Designing a minibinder against a Bacteroidales peptidase S9 domain

The target is the peptidase S9 prolyl oligopeptidase catalytic domain-containing protein from Bacteroidales.

Target sequence: MSSRPSFIVSVYPVVTMTDETIVHNRSRTALLGRHRKDTSLRRKLSMELDIPSDMPPVFLVNCLDDPTVDYRNSVVMDYALTESGIPHKYIQFPTGGHGFGASSPQADWFPLFLDWFESLTASGSGE

Starting binder sequence: MTLADYLQRGRDRTAEYDPDDILSAVYLIWKDGDDFRVVLTITAVKTIEEVEFDPSRPGGERLN

Folding the sequences together gives this model.
């Protein structure tokens, strides 16, 4: 079974489809289409409400000042991962905005991810 | 290619999007010994793009 990834990196995610104070409306409309008011479907597609117990380790990163996707999407994801017992690391930068595919010195998550990755693989290789 | 090299290619590919149009970037990473397979899923306002990277294609290969 090699179809399961070893780990996941999630950058500035849209997570909730149910919490009206933090949901990204454009994403919810795009995902649900004409069913966007269906409360059962909203709950089913809210990632924070259905974390698989066997989810691979997750590196989660966003910026507090994100003007596009409310930073609390990552906060609720971090909480859900913790409650589900999923190994993960959450990095929140104070600035950096959204869509930082281009390098941003305020939101340079590469070295933090690589350090975390090494900590996971080094401990596993010794066992 | 190192894992850092894959991540840099993913950042470059993500930068092709207008920041207001991109919604998320998710990397799925498989490790097999010293080898990596890296697939980046970019969710944007009107599309989902899956890109697999390899040493021969710096911008990756779109899977969908």
């Amino acid at each position: 079974m090699s179809s399961r990834p070893s780990f996941i990196v999630s950058v500035y995610p849209v997570v909730t489809m149910t919490d009206e104070t933090i949901v990204h409306n454009r994403s919810r409309t795009a995902l649900l289409g004409r069913h966007r008011k269906d409360t059962s479907l909203r709950r089913k597609l809210s990632m924070e409400l259905d974390i698989p117990s066997d989810m691979p380790p997750v590196f989660l990163v966003n910026c507090l000042d994100d003007p596009t996707v409310d930073y609390r999407n990552s906060v609720v994801m971090d909480y859900a991962l913790t409650e589900s017992g999923i190994p993960h690391k959450y990095i929140q930068f104070p600035t950096g905005g959204h869509g930082f595919g281009a390098s941003s010195p305020q939101a340079d998550w590469f070295p933090l991810f690589l350090d975390w990755f090494e900590s996971l693989t080094a401990s596993g290789s010794g066992e | 290619m190192t894992l850092a090299d894959y991540l840099q290619r993913g950042r470059d590919r993500t930068a092709e999007y207008d920041p207001d149009d991109i919604l998320s970037a998710v990397y799925l990473i498989w490790k097999d010994g010293d080898d990596f397979r890296v697939v980046l899923t970019i969710t944007a306002v009107k599309t989902i793009e899956e890109v697999e990277f390899d040493p021969s294609r710096p911008g990756g290969e779109r899977l969908n």

All structures and binding effects here are predictions from computer-modelled interfaces, not measurements.

We begin by mutating the binder from L to V at position 3 and D to F at position 20. Would that be expected to raise or lower binding? Neither, most likely, so the starting design stays. In the binder's helix, L3 lies against the target's F7, F113, L114 and F117. The shorter valine reaches only F113 and F117, though the binder's A4 picks up L114, which may compensate. In a binder loop, D20 only grazes the target, and phenylalanine finds no lasting contact.

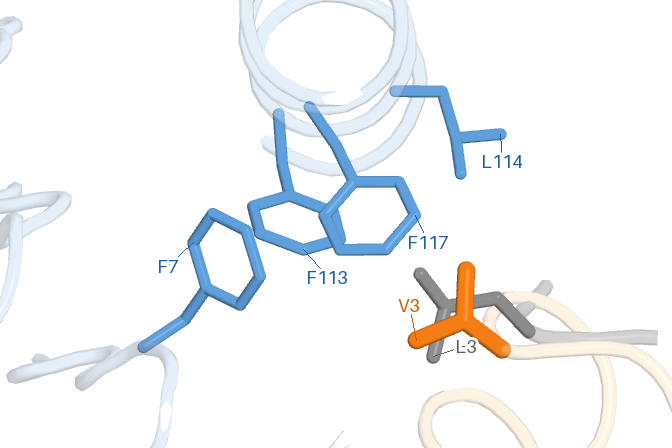
L to V at binder position 3 beside target F7, F113, L114 and F117, with the old side chain gray, the new one orange and the target's residues blue. Dashes in these pictures mark polar contacts in a single prediction; the text goes by what most predictions agree on, which may be fewer bonds.

How is predicted binding affected by I to L at position 29 and W to A at position 30? It goes down, and we discard the pair. Both sit in the binder's first strand. W30 covers the target's R4 and P5 and hydrogen bonds to the backbone of S2 and R4, whereas alanine hardly reaches that segment. Leucine at 29 keeps the backbone bond to target F7 but loses the one to S6, and the binder's K31 comes away from target F117 and T121. This end of the strand seems to loosen.

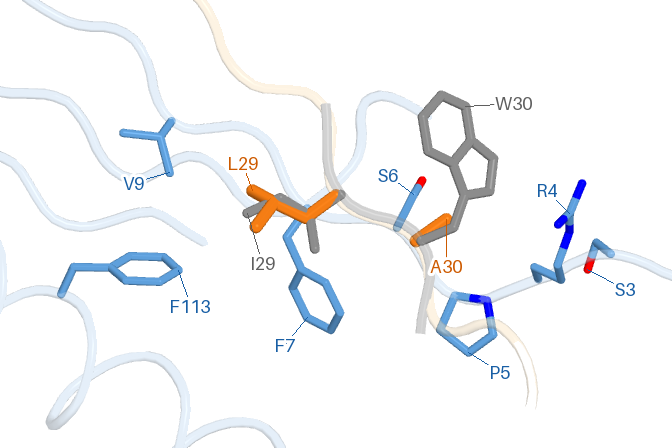
I to L at position 29 and W to A at position 30, with target R4, P5, S6 and F7.

What is your verdict on L to E at position 7 with R to T at position 11: help, hindrance or neither? A hindrance, by prediction, so neither is kept. The binder's helical L7 nestles against the target's W109, F110 and F113. Glutamate loses F113 and puts a charge among aromatic rings, which is probably costly. One turn along, R11 forms a salt bridge with target D108 and leans on F110, while the short, neutral threonine meets only G101.

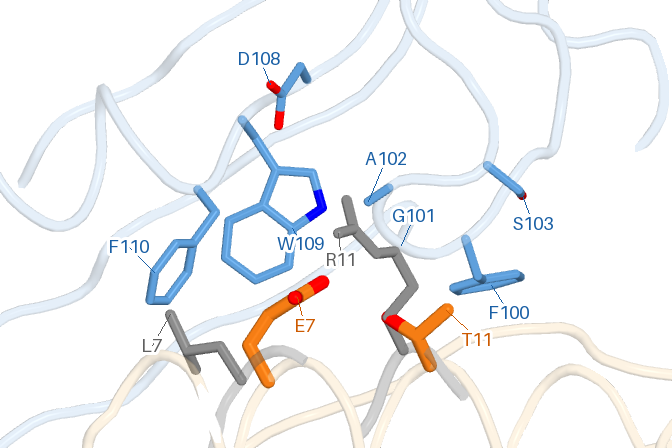
L to E at position 7 and R to T at position 11, with target G101, D108, W109 and F110.

Do I to L at position 22 and A to S at position 25 make a better or a worse binder? Neither; the predictions are comparable, and the starting design stands. In the binder's loop, leucine keeps the backbone hydrogen bond to target H98 but loses contact with Y12. In the strand, serine preserves the backbone pairing with target V11, touches that residue and hydrogen bonds to Y12. Gain and loss may cancel.

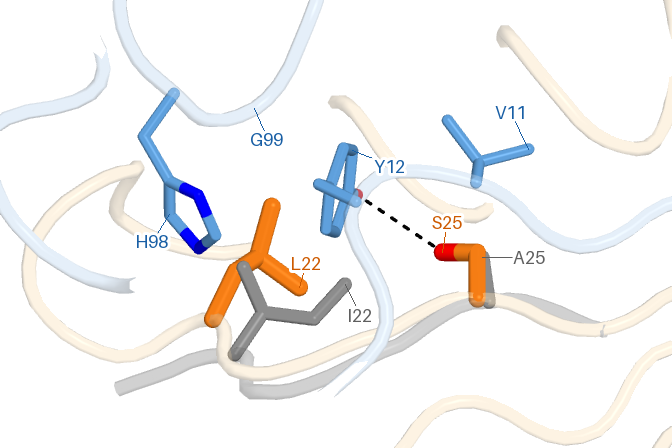
A to S at position 25 and I to L at position 22, with target V11, Y12 and H98.

Which should bind more strongly, the best design so far or a variant with L to E at position 7 and S to H at position 24? The best design so far, which we keep. In the binder's strand, S24 only brushes the target, while histidine hydrogen bonds to target S10 and rests against P13. But E7 again misses target F113, and the binder's R11 loses both D108 and F110. Two setbacks now share E7, which casts suspicion on it, though it is never tested alone.

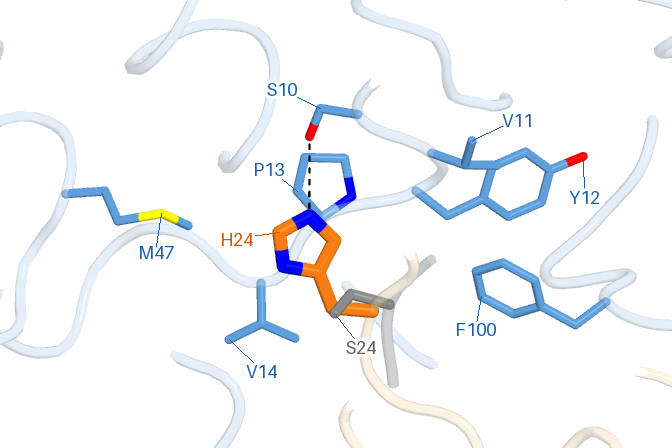
S to H at position 24, with target S10, V11, Y12 and P13.

Is R to I at position 11 with T to A at position 14 a neutral change? No, it is predicted to be detrimental, and we drop it. Isoleucine touches the target's F100, A102 and F110. Farther along the helix, alanine meets target F100, where threonine merely skimmed Y12. The salt bridge to target D108 is gone, however, and the added nonpolar contact apparently cannot replace what arginine offers.

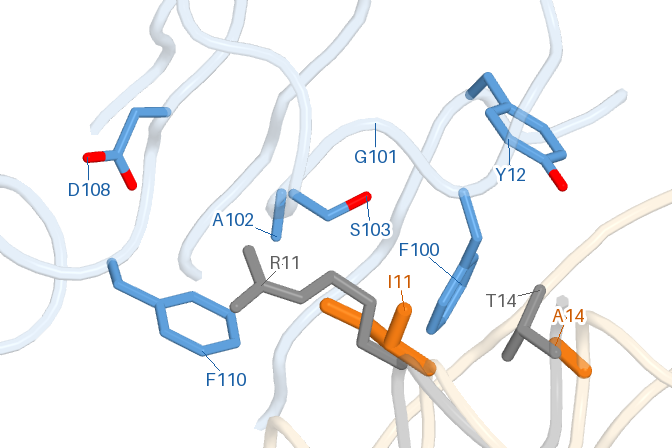
R to I at position 11 and T to A at position 14, with target F100, A102, D108 and F110.

Would you expect A to L at position 25 and A to S at position 44 to raise or lower binding? Raise it, most likely, and this becomes the best design so far. Leucine retains the backbone pairing with target V11 and extends alanine's contact with Y12 to V11 and G101, plausibly filling spare room. Elsewhere, the binder's T14 reaches target A102, L23 bonds through its backbone to H98, and I29 meets F113. Position 44, in the second strand, has no steady target contact either way. Leucine is the likelier cause, but the round does not separate the two.

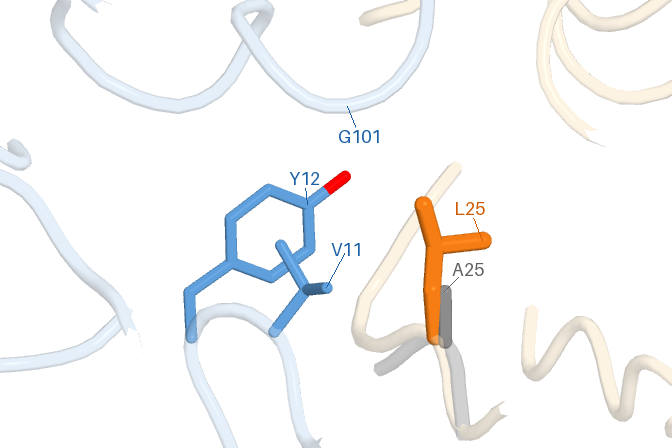
A to L at position 25, with target V11, Y12 and G101.

What do K to Q at position 31 and G to S at position 60 do to predicted binding? It falls, so both are set aside. At the end of the binder's first strand, K31 lies along the target's F117 and T121. Glutamine keeps F117 and the backbone bond to target S6 but loses T121, perhaps because it lacks lysine's long hydrocarbon stem. Position 60, in a loop, makes no lasting target contact as either residue.

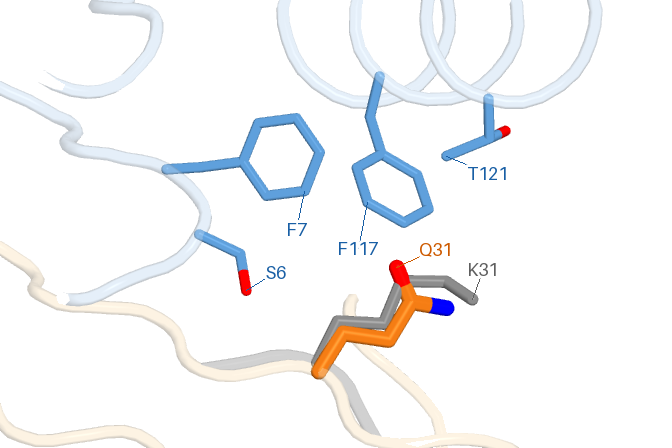
K to Q at position 31, with target S6, F117 and T121.

Are T to N at position 14 and Y to K at position 27 a help or a hindrance? A large predicted hindrance, and we keep neither. Beforehand, the binder's T14 touches target A102, while Y27 pairs its backbone with target V9 and sets its ring against V9 and W109. The variant cannot be placed reliably on the target, so its contacts are unknown. Putting a charge where that ring sat is a plausible cause, but only an inference.

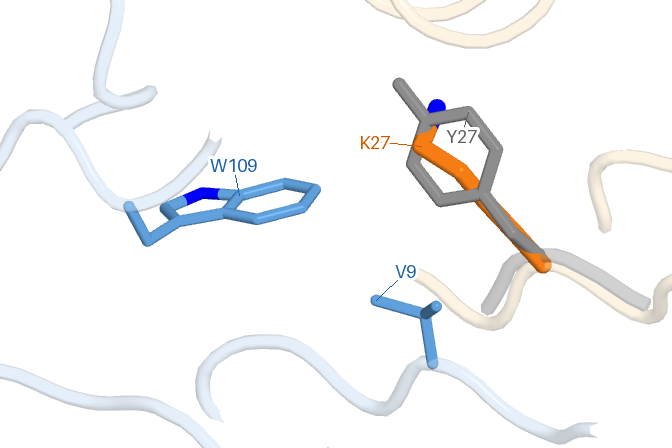
Y to K at position 27, with target V9 and W109.

Do we get a better or a worse binder from L to H at position 23 and V to M at position 26? A worse one, as modelled, so we move on without them. Both are strand positions. Histidine keeps the backbone bond to target H98, adds contact with H24 and S27, and hydrogen bonds to S27. Methionine settles against target I8, which valine scarcely reached. Only the contact between binder T14 and target A102 is lost, so the contacts do not readily explain the decline.

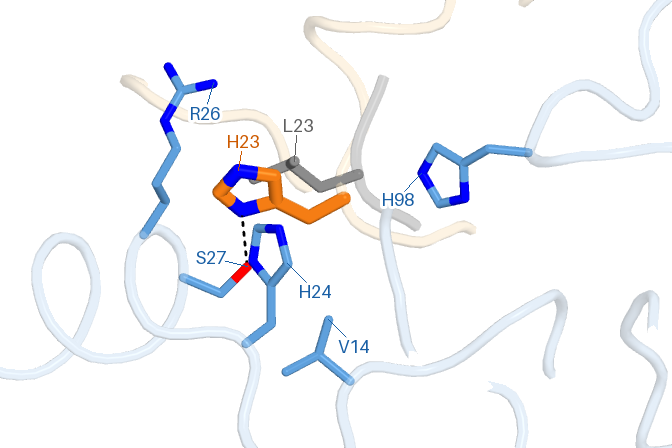
L to H at position 23, with target H24, S27 and H98.

Now rank T to L at position 14 with L to I at position 23 against the best design so far: which binds more strongly? The variant is predicted to, and it takes over. Leucine at 14 touches target A102, as threonine did, but with a more hydrophobic surface. Isoleucine at 23 holds the backbone bond to target H98 and adds contact with H24. Either could contribute, though histidine also reached H24 in a variant that fared worse.

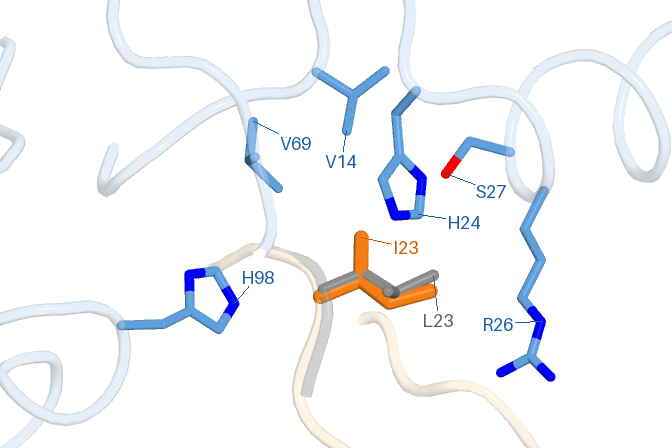
L to I at position 23, with target V14, H24, V69 and H98.

Is it neutral to combine I to L at position 23 with K to Q at position 31? No, it is predicted to be strongly detrimental, and the pair is dropped. Leucine keeps isoleucine's contacts with target H24 and H98. Glutamine again loses target T121, and the binder's R11 loses a hydrogen bond to the backbone of target A102. These seem modest changes for so large a fall.

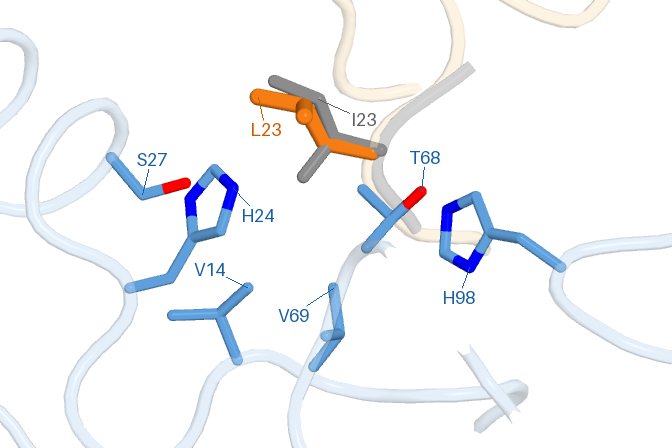
I to L at position 23, with target V14, H24, V69 and H98.

Should K to Q at position 31 with F to Y at position 53 raise or lower binding? Lower it sharply, most likely, so the best design so far stays. Position 53, in the third strand, has no steady target contact before or after. Q31 once more gives up target T121, while the binder's L7 loses target L114, I23 its bond to H98, and S24 its contact with Y12. Q31 has now accompanied a decline with three different partners, which suggests, without proving, that lysine matters here.

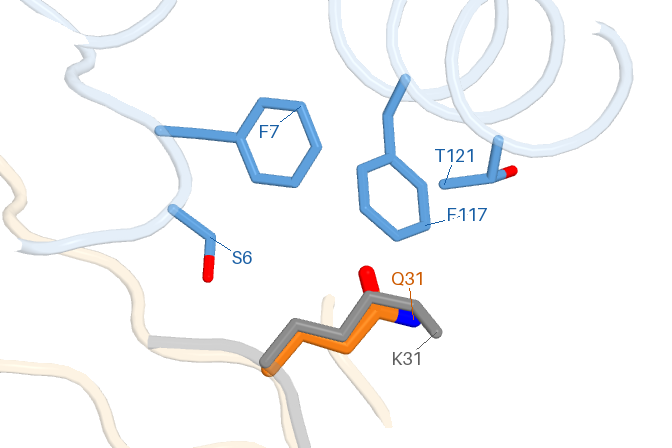
K to Q at position 31, with target S6, F7, F117 and T121.

How does predicted binding respond to A to L at position 4 and R to M at position 11? It drops a long way, and we discard both. In the helix, leucine reaches target F110 and L114, where alanine only grazed L114. Methionine keeps F110, but lacks arginine's hydrogen bond donors and loses target A102 altogether. The binder's L7 also leaves L114, and I23 leaves H24 and H98. Crowding at 4 or the missing polar group at 11 could be responsible.

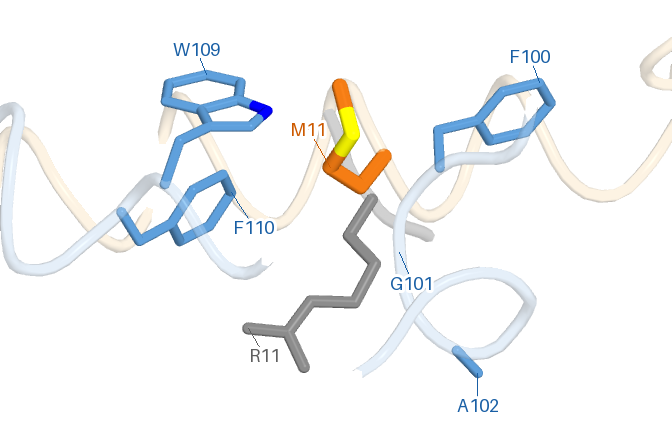
R to M at position 11, with target G101, A102 and F110.

What would you call I to L at position 23 with G to S at position 60: help, hindrance or neither? A large hindrance in the prediction, so it is not carried forward. This time leucine loses the backbone bond to target H98 and only skims H24 and its surroundings, while position 60 still has no steady contact. The binder's R11 trades its bond to target A102 for the D108 salt bridge, and S24 leaves target Y12. The start of the strand appears less well seated.

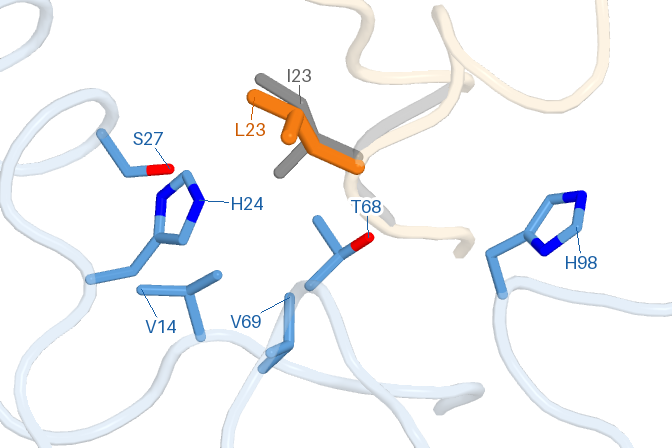
I to L at position 23, with target H24, S27, V69 and H98.

Do four mutations together, L to T at position 14, I to L at position 23, P to V at position 55 and G to S at position 60, give a better or a worse binder? A better one, by prediction, and we keep all four. T14 has no steady contact, giving up target A102, but L23 now holds the H98 bond and fits against target V14, H24 and V69. The binder's A4 gains target L114, R11 the D108 salt bridge, and I48 a contact with R26, while L7 loses W109 and L114 and I22 loses Y12. Loop positions 55 and 60 make no lasting target contact. L23 and S60 also appeared in the previous round, so their effect seems to depend on context, perhaps through changes in the binder's own shape.

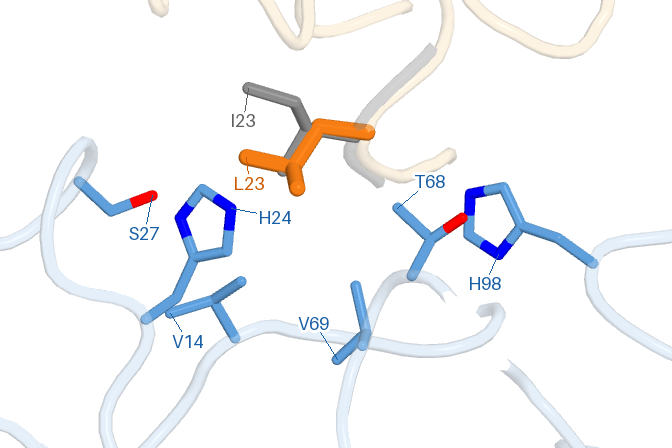
I to L at position 23, with target V14, H24, V69 and H98.

That makes this the best design overall, predicted to bind far better than the start, with a confidently modelled interface. Positions 14 and 23 are back to their original residues, leaving A to L at position 25, A to S at position 44, P to V at position 55 and G to S at position 60. Of these, only position 25 steadily touches the target.

Final binder sequence: MTLADYLQRGRDRTAEYDPDDILSLVYLIWKDGDDFRVVLTITSVKTIEEVEFDVSRPGSERLN

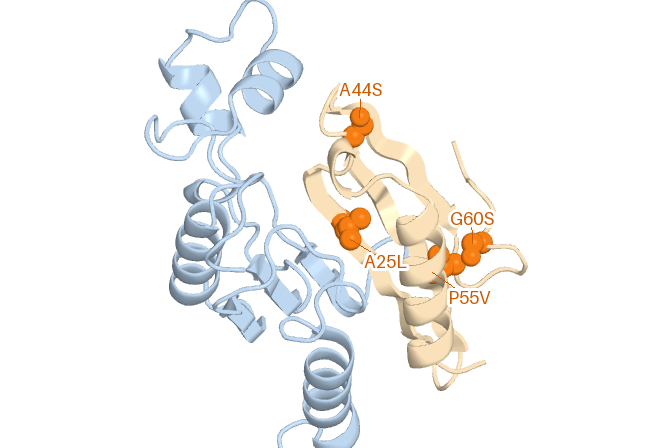
The whole final complex, with the target pale blue, the binder pale orange and the side chains that differ from the start as orange spheres.

So what does this target want? The predictions favor a binder strand whose backbone pairs with target S6, F7, V9 and V11, with further backbone bonds from binder positions 22 and 23 to target H98. Along that strand they favor an aliphatic residue at 23, leucine at 25 against target V11 and Y12, an aromatic ring at 27 against V9 and W109, isoleucine at 29 against F7 and F113, tryptophan at 30 over the target's N-terminus, and lysine at 31 reaching F117 and T121. On the binder's helix they favor hydrophobic residues at 3 and 7 for the patch around target F110, F113 and F117, and arginine at 11, which can lie against F110 while bonding to D108 or the A102 backbone.

The predictions argue against a charge at binder position 7 or 27, a small residue at 30, glutamine at 31, and threonine or a nonpolar residue at 11. Each was tested alongside another mutation, so these remain inferences. Extra contacts alone do not ensure better predicted binding, especially when they cost an existing salt bridge or backbone hydrogen bond.